# Nanobody mutants against arsenate reductase

The target is arsenate reductase from Pseudomonadota: MNPSSSTSSPRVTIYHNARCSNSRGALAILREQGIEPEIVDYIAQPLDVSQLKALIGLLRVPVRDVMRSKEAVFQELGLDAAGVSDSQLIEAIAQHPILLNRPIVVTGERALLCRPPELVRNLLEN

The starting nanobody, numbered sequentially along its chain: QLQLVESGGGLVQAGGSLRLSCTASGFVNTMGWFRQGPGKEREFVASIRFLPDRTYYADSVKGRFTISRDNAKNTLYLQMNSLKSEDTAVYYCATYRFVGFGGTIEEGYDYWGKGTRVTVSS

Co-folded model of the target and the binder:
């Protein structure tokens, strides 16, 4: 079946920041495999709370494992404090997209944070 | 186990409207509608993806059909307006459960409802 004749829907989405070498690396690996993903600039087009909850559900890791604690806003908001809930972390990411780590690759019902970028190959084996 | 329950089919006059529903037993990132008319092969109608938020339509239904979803209810909708006789078909709800990089996109739709019949009379 020719995808352009039925859906134009890509099989793979990458949440991507072009300034990030891991993002560029994961994209390059996908293209080496003949896969042209939908590229989402998540800084310019932020995920909302419901999308973040769904994405984190697919990633199956703690919220903090997909955050960038090095970002100044992480400290400014006090997000490393013991009493900060997952909901508060998710709301912070929705308001400050730079807090989301990258690249995240989504295929159907699977998602993976590809740091290092070679991890994207794990999606090819299933 | 993922389950899909379709509803909303029926008999309608040309120019009329129907709304199809499909309730899934859990969250699914990509859901779609397909249809099979008399003596025809099954064809794509519309799909919706949540991550990122995207909708896709076959050219034959653009401007007349609207796909939407309510994630709190795990329910997919197809609003069908300006119906034509060529829209007569069994409509199937399906979920995309990509399981590899080989094959076609349609092969990745691996859960299908039983279908709901839409008949558009002239």

All structures and outcomes here are computed predictions, and none has been confirmed by experiment.

## The patch around target D48 and Q51

Q: Is the D53R mutant predicted to bind the target worse than the starting design?

A: No, it is predicted to bind far better. Position 53 lies in CDR2, the binder's second antigen-binding loop, where aspartate only grazes target Q51. Arginine forms a salt bridge with target D48, hydrogen bonds to target S50 and Q51, and lies against Q51. The gain probably reflects both the removal of a negative charge near D48 and the arrival of a side chain that donates hydrogen bonds to this polar patch. D53R becomes the running best.

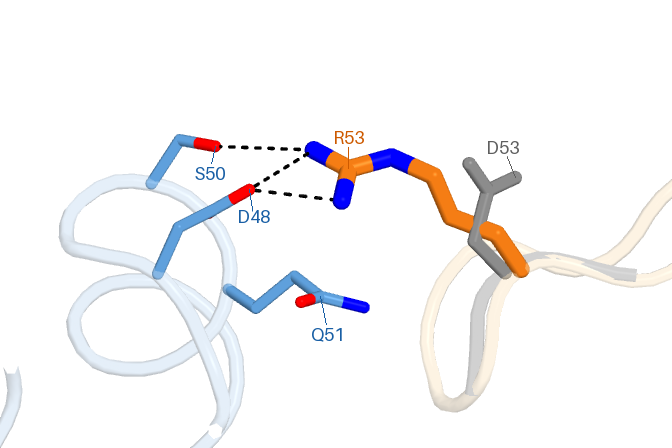
Binder mutation D53R, with the old side chain in gray, the new one in orange, and target D48, S50 and Q51 in blue. Dashes in these pictures mark polar contacts in a single prediction; the discussion ignores those that don't recur across predictions.

Q: Would R53V be expected to disrupt binding to the target?

A: Yes, predicted binding is severely disrupted. Valine gives up arginine's salt bridge to target D48 and its hydrogen bonds to target S50 and Q51, leaving only a faint touch on Q51. The backbone of binder F50 also loses a hydrogen bond to Q51. Valine is uncharged, so simply avoiding a negative charge here does not seem to be enough. The running best keeps R53.

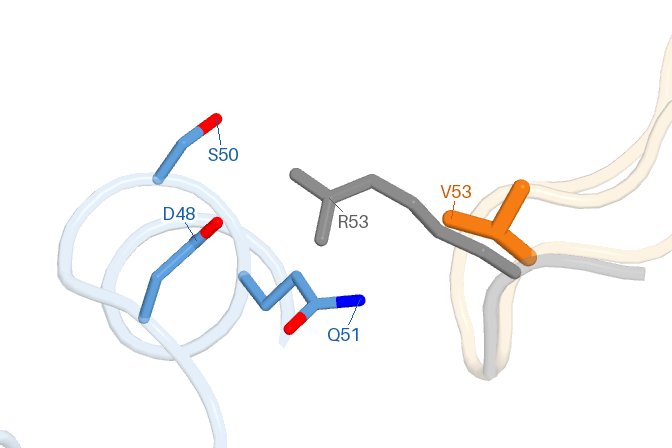
Binder mutation R53V beside target D48, S50 and Q51.

## CDR3 and CDR2

Q: Would I105T be predicted to count as an affinity-maturing change?

A: No, it sharply erodes predicted affinity. Binder I105, in the long CDR3 loop, only brushes target S9 and R11, yet with threonine the binder cannot be placed reliably on the target. Such light contacts do not explain so large a loss. Isoleucine may help hold the loop in shape, and it stays.

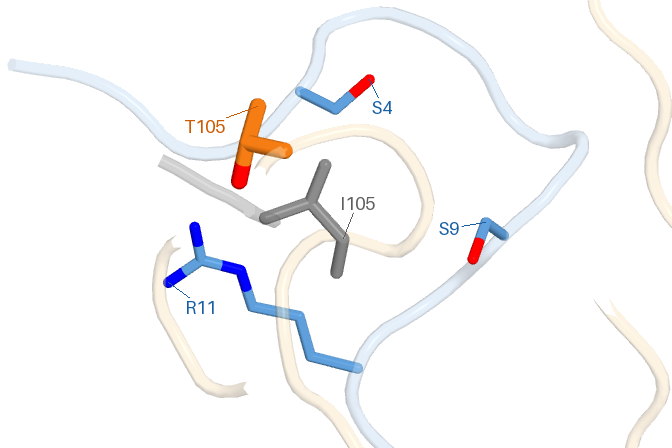
Binder mutation I105T in an overlay with target S4, S9 and R11.

Q: Is the F101R mutant expected to bind the target worse?

A: No, it is expected to bind better. In CDR3, phenylalanine rests on the hydrophobic target residues I35 and L124. With arginine the binder shifts, position 101 lies against N126 at the end of the target chain, and binder F44 picks up contact with target S6. A long, flexible, charged side chain may suit this edge of the site, though the contacts alone do not show why. The running best now carries D53R and F101R.

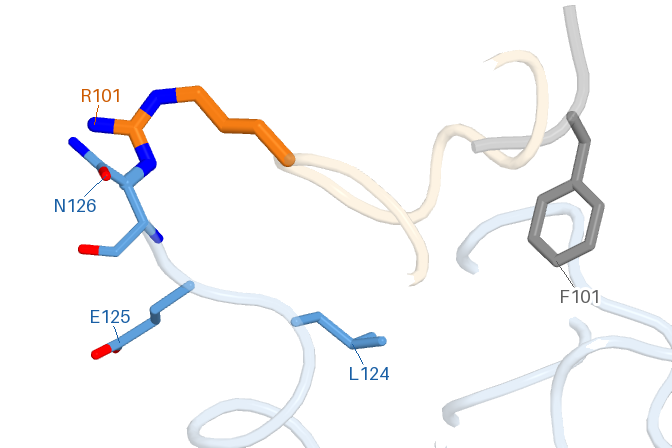
Binder mutation F101R in an overlay with target L124, E125 and N126.

Q: Would R53D, which restores the starting residue, disrupt modelled binding?

A: Yes, modelled binding falls steeply. The salt bridge to target D48 and the hydrogen bonds to target S50 and Q51 disappear, and aspartate scarcely reaches Q51. The binder moves, bringing its T30, R101 and I105 into contact with target E109, R11 and S8 respectively, but these gains do not compensate. The result again suggests that an acidic residue sits poorly near target D48, and R53 is retained.

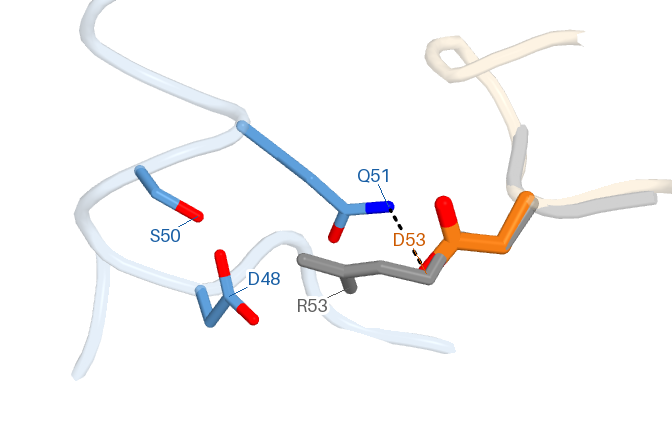
Binder mutation R53D near target D48, S50 and Q51.

Q: Would R53I be considered affinity-maturing in the predictions?

A: No, it erodes predicted affinity. Isoleucine still leans on target Q51 but cannot make arginine's polar bonds. As the binder shifts, its T30 backbone gains a hydrogen bond to target E109 and its F44 leaves target S6. The retained packing may be why isoleucine costs less than aspartate. The running best is unchanged.

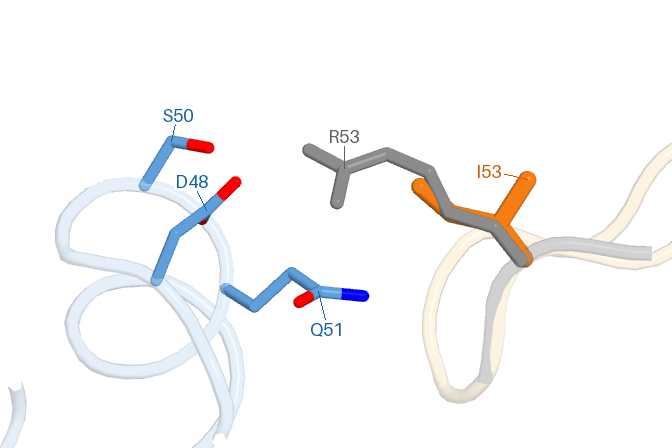
Binder mutation R53I with target D48, S50 and Q51.

Q: Is the R101Y mutant predicted to bind the target worse?

A: Yes, its predicted binding is worse. Tyrosine trades arginine's contact with target N126 for packing against target Q33 and I35 and a hydrogen bond to the Q33 backbone. The binder repositions, with its N29 meeting target G108 and its F44 losing target S6. Both aromatic residues tried at 101 now rank below arginine despite plausible contacts, so a better-looking local fit need not improve the whole interface. R101 stays.

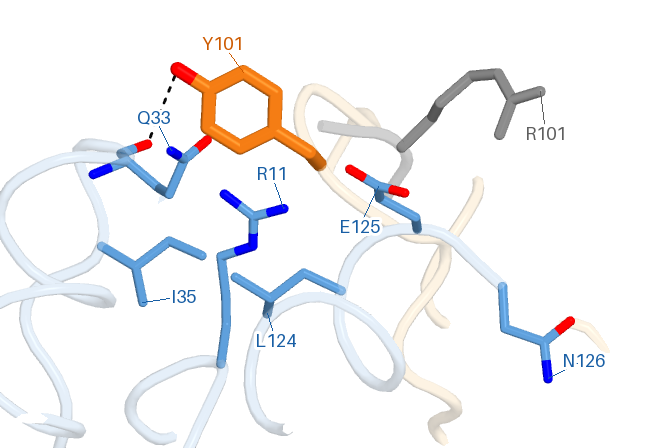
Binder mutation R101Y among target R11, Q33, I35, L124, E125 and N126.

## The target's T107–E109 loop and Q51 patch

Q: Would N29S be expected to disrupt binding?

A: Yes, computed binding weakens. Binder N29, in CDR1, makes only glancing contact with target V106 and G108. With serine, the backbone at this position hydrogen bonds to the backbone of target G108. Binder L51 also gains contacts with target T13 and V106, and the binder's R97 backbone bonds to target T107. These additions leave the decline unexplained, and the running best keeps N29.

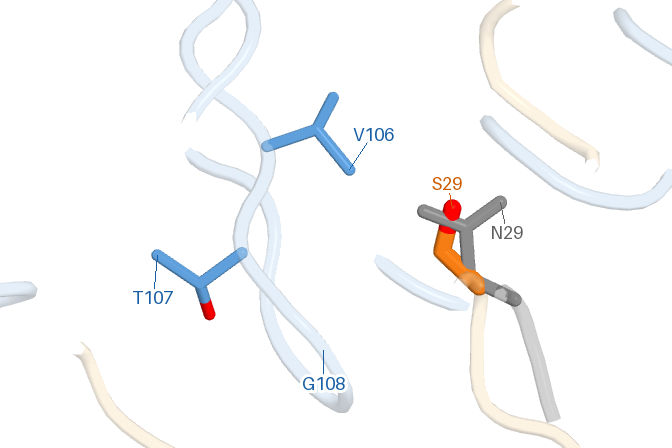
Binder mutation N29S beside target V106, T107 and G108.

Q: Would R97Y mature the predicted affinity?

A: No, it erodes predicted affinity by a large margin. At this CDR3 position, arginine and tyrosine both lie against target E109, and elsewhere binder F44 loses target S6. The packing says little about why the drop is so large. A positive charge near the acidic E109 may be valuable even without a salt bridge. R97 is kept.

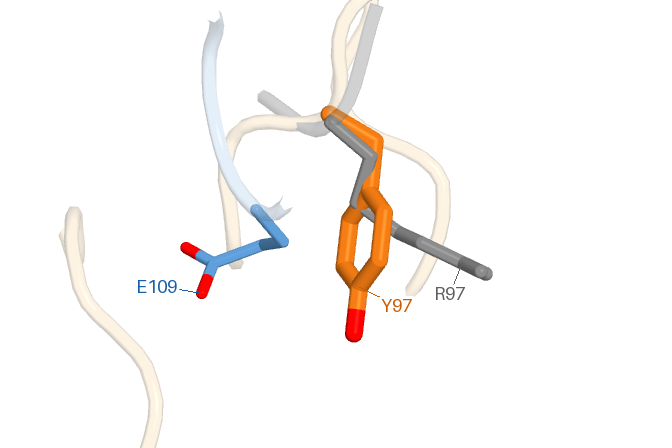
Binder mutation R97Y next to target E109.

Q: Is the R53N mutant expected to bind the target worse?

A: No, the two are predicted to bind about equally. Asparagine only skims target Q51 and lacks arginine's bonds to target D48, S50 and Q51. The binder settles differently: its T30 backbone bonds to target E109 and its F98 meets target V12, while its F44 and R97 lose their packing. A neutral polar residue may be tolerated at this polar patch, although the contacts do not fully account for the tie. The salt bridge is evidently not indispensable, but with no gain the running best keeps R53.

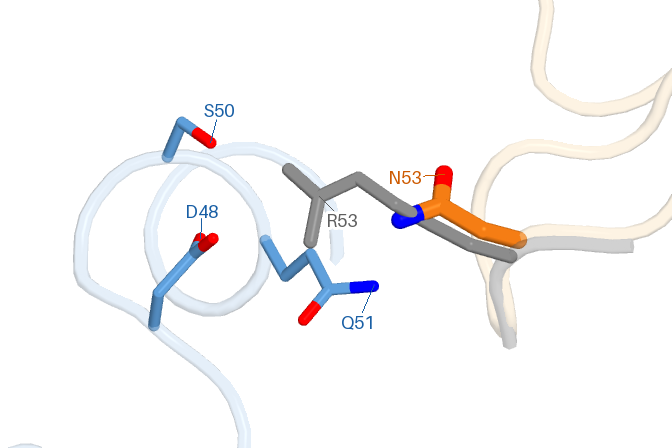
Binder mutation R53N facing target D48, S50 and Q51.

Q: Would R97P disrupt the modelled binding?

A: Yes, modelled binding is weaker. Arginine's contact with target E109 is lost, and proline finds no lasting partner. Binder Y96 comes away from target G108 and binder F44 from target S6, although the binder's T30 backbone gains a bond to E109. Like tyrosine, proline removes the positive charge, which fits a preference for a basic residue here. R97 remains in place.

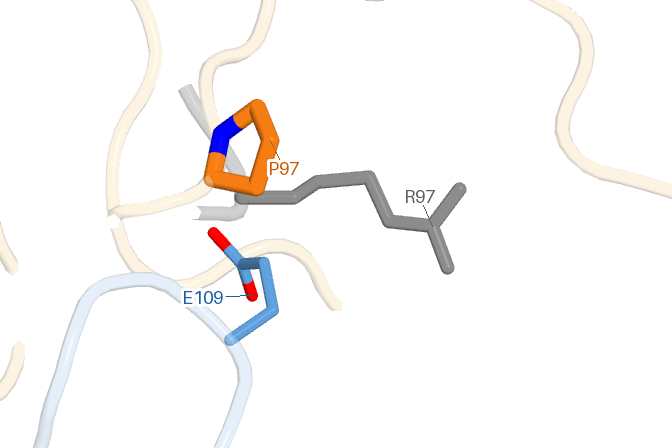
Binder mutation R97P near target E109.

## CDR2 against the target's S50–L55 helix

Q: Would L51W be predicted to be an affinity-maturing change?

A: No, predicted affinity drops heavily. Binder L51 nestles against Q51, A54 and L55 on a target helix. With tryptophan, the prediction yields no trustworthy arrangement of the complex, so its contacts cannot be described. The likely reason is that the bulky ring does not fit a space that suits leucine. The running best keeps L51.

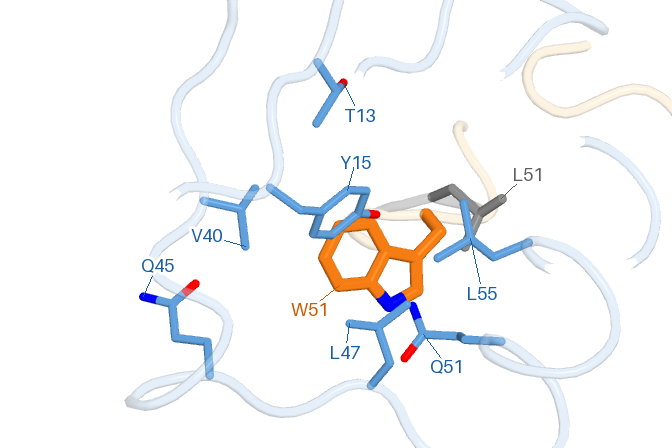
Binder mutation L51W in an overlay with target T13, Y15, V40, Q45, L47, Q51 and L55.

Q: Is the F50V mutant predicted to bind the target worse?

A: Yes, it is predicted to bind far worse. Binder F50 spreads across target S50, Q51 and A54. Valine keeps the packing and backbone hydrogen bond with Q51 but no longer covers S50 or A54, and binder R53 loses its hydrogen bond to target S50. The broad ring probably both covers the helix surface and helps position R53. F50 is retained.

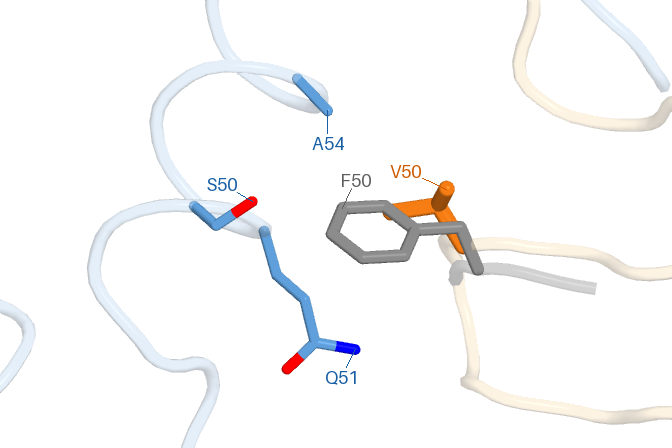
Binder mutation F50V against target S50, Q51 and A54.

Q: Would R53W be expected to disrupt binding to the target?

A: Yes, predicted binding is badly disrupted. For all its size, tryptophan makes only marginal contact with target Q51 and replaces none of arginine's bonds to target D48, S50 and Q51. Bulk alone does not appear to be what arginine supplies. Together with valine and isoleucine, this suggests that largely hydrophobic side chains suit the patch poorly. R53 stays.

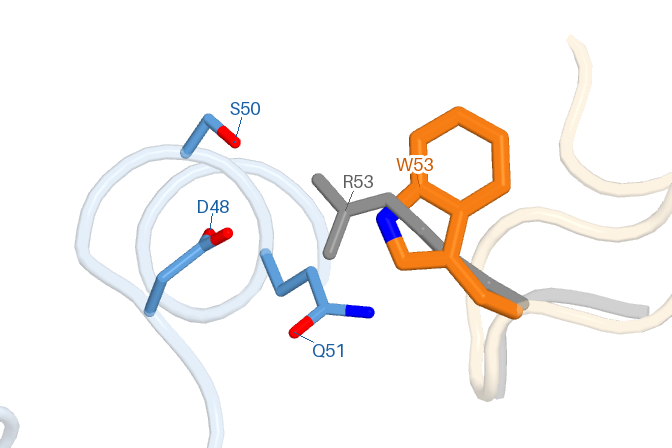
Binder mutation R53W alongside target D48, S50 and Q51.

## Target R11 and the surrounding surface

Q: Would G108T in the binder be considered affinity-maturing in the predictions?

A: Yes, it matures predicted affinity. Binder G108, late in CDR3, has no side chain and hardly meets target R11. Threonine both hydrogen bonds to R11 and rests against it, plausibly because it offers a hydroxyl group and a little bulk. The binder also shifts: its N29 backbone pairs with that of the target's own G108, and its L51 gains a backbone hydrogen bond to target T13 and contact with target Y15. Some of the benefit may come from this wider adjustment. G108T joins D53R and F101R in the running best.

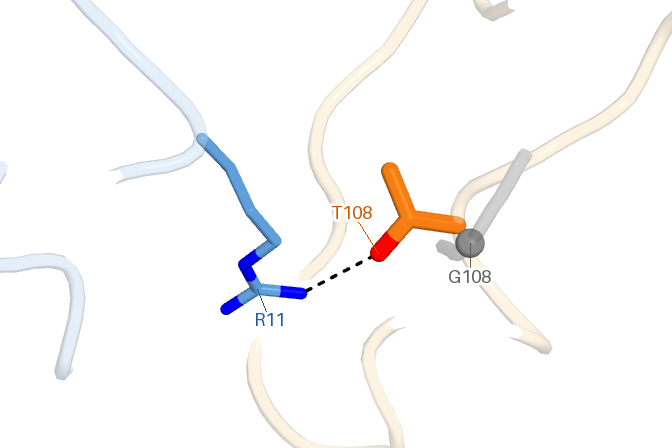
Binder mutation G108T in an overlay with target R11.

Q: Is the R101N mutant expected to bind the target worse?

A: Yes, its computed binding is worse. In the running best, binder R101 now lies against target Q33, whereas asparagine makes a backbone-to-backbone hydrogen bond with target L124. The binder moves, its N29 rearranges its bonds around target G108 and E109, and its L51 loses target T13 and Y15. Polarity alone seems insufficient at 101, where arginine's length or charge may matter. R101 is kept.

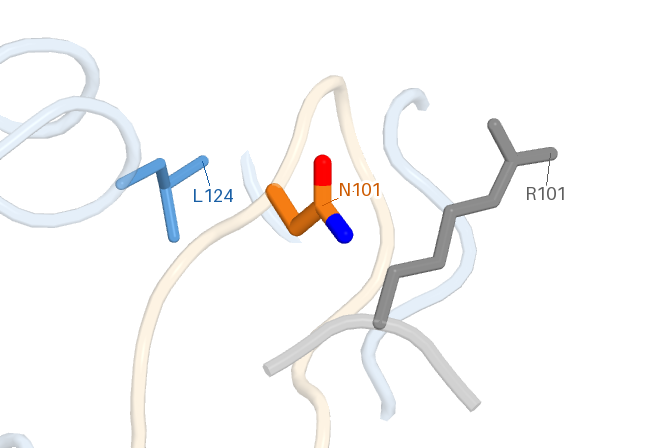
Binder mutation R101N in an overlay with target L124.

Q: Would P52Y disrupt the predicted binding?

A: Yes, predicted binding suffers greatly. Binder P52 sits against T13, E38 and V40 on the target's strands, and with tyrosine no dependable binding position emerges. Proline is compact and restricts the backbone, so tyrosine may both crowd this surface and loosen the CDR2 turn. The running best keeps P52.

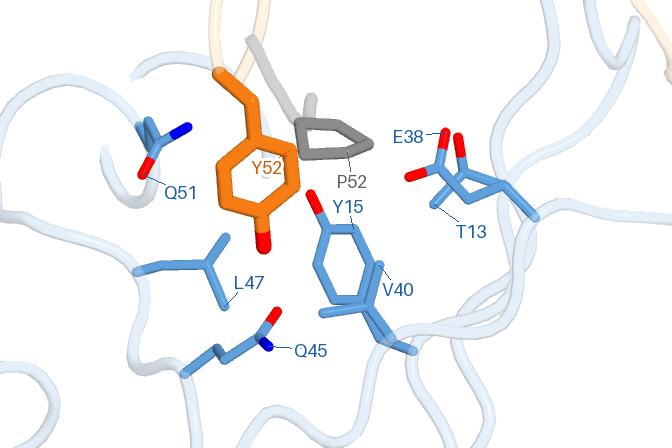
Binder mutation P52Y in an overlay with target T13, Y15, E38, V40, Q45, L47 and Q51.

## The whole interface

The best design overall carries D53R, F101R and G108T. It is predicted to bind far better than the start, and its interface is modelled with confidence.

Its sequence is: QLQLVESGGGLVQAGGSLRLSCTASGFVNTMGWFRQGPGKEREFVASIRFLPRRTYYADSVKGRFTISRDNAKNTLYLQMNSLKSEDTAVYYCATYRFVGRGGTIEETYDYWGKGTRVTVSS

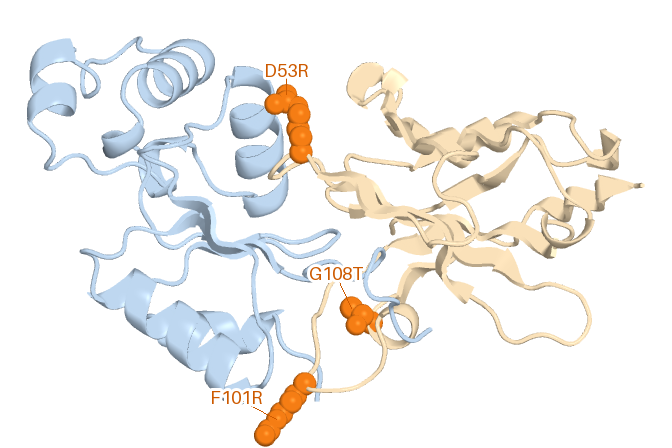
The whole final complex, with the target in pale blue, the binder in pale orange, and side chains that differ from the start as orange spheres.

The predictions favor a binder whose CDR2 fits closely against the target's helix and neighboring strands. That means a broad aromatic ring at binder position 50, a medium-sized hydrophobic leucine at 51 and a compact proline at 52. At 53 they favor arginine, which reaches target D48, S50 and Q51, although asparagine does about as well. Binder R49 and R54 add salt bridges to target E38, and binder Y96, F98 and V99 cover the surface around target R11, T107 and L124, but no mutant tests these positions.

In CDR3, the predictions favor arginine at 97 beside target E109, arginine at 101, and threonine over glycine at 108 to engage target R11. They also favor keeping binder N29 and I105, whose light contacts at the time of mutation understate their importance.

The changes to avoid in the binder are acidic or hydrophobic residues at 53, shrinking F50 to valine, large aromatic rings at 51 or 52, and replacing the arginine at 97 or 101 with the uncharged residues tried there.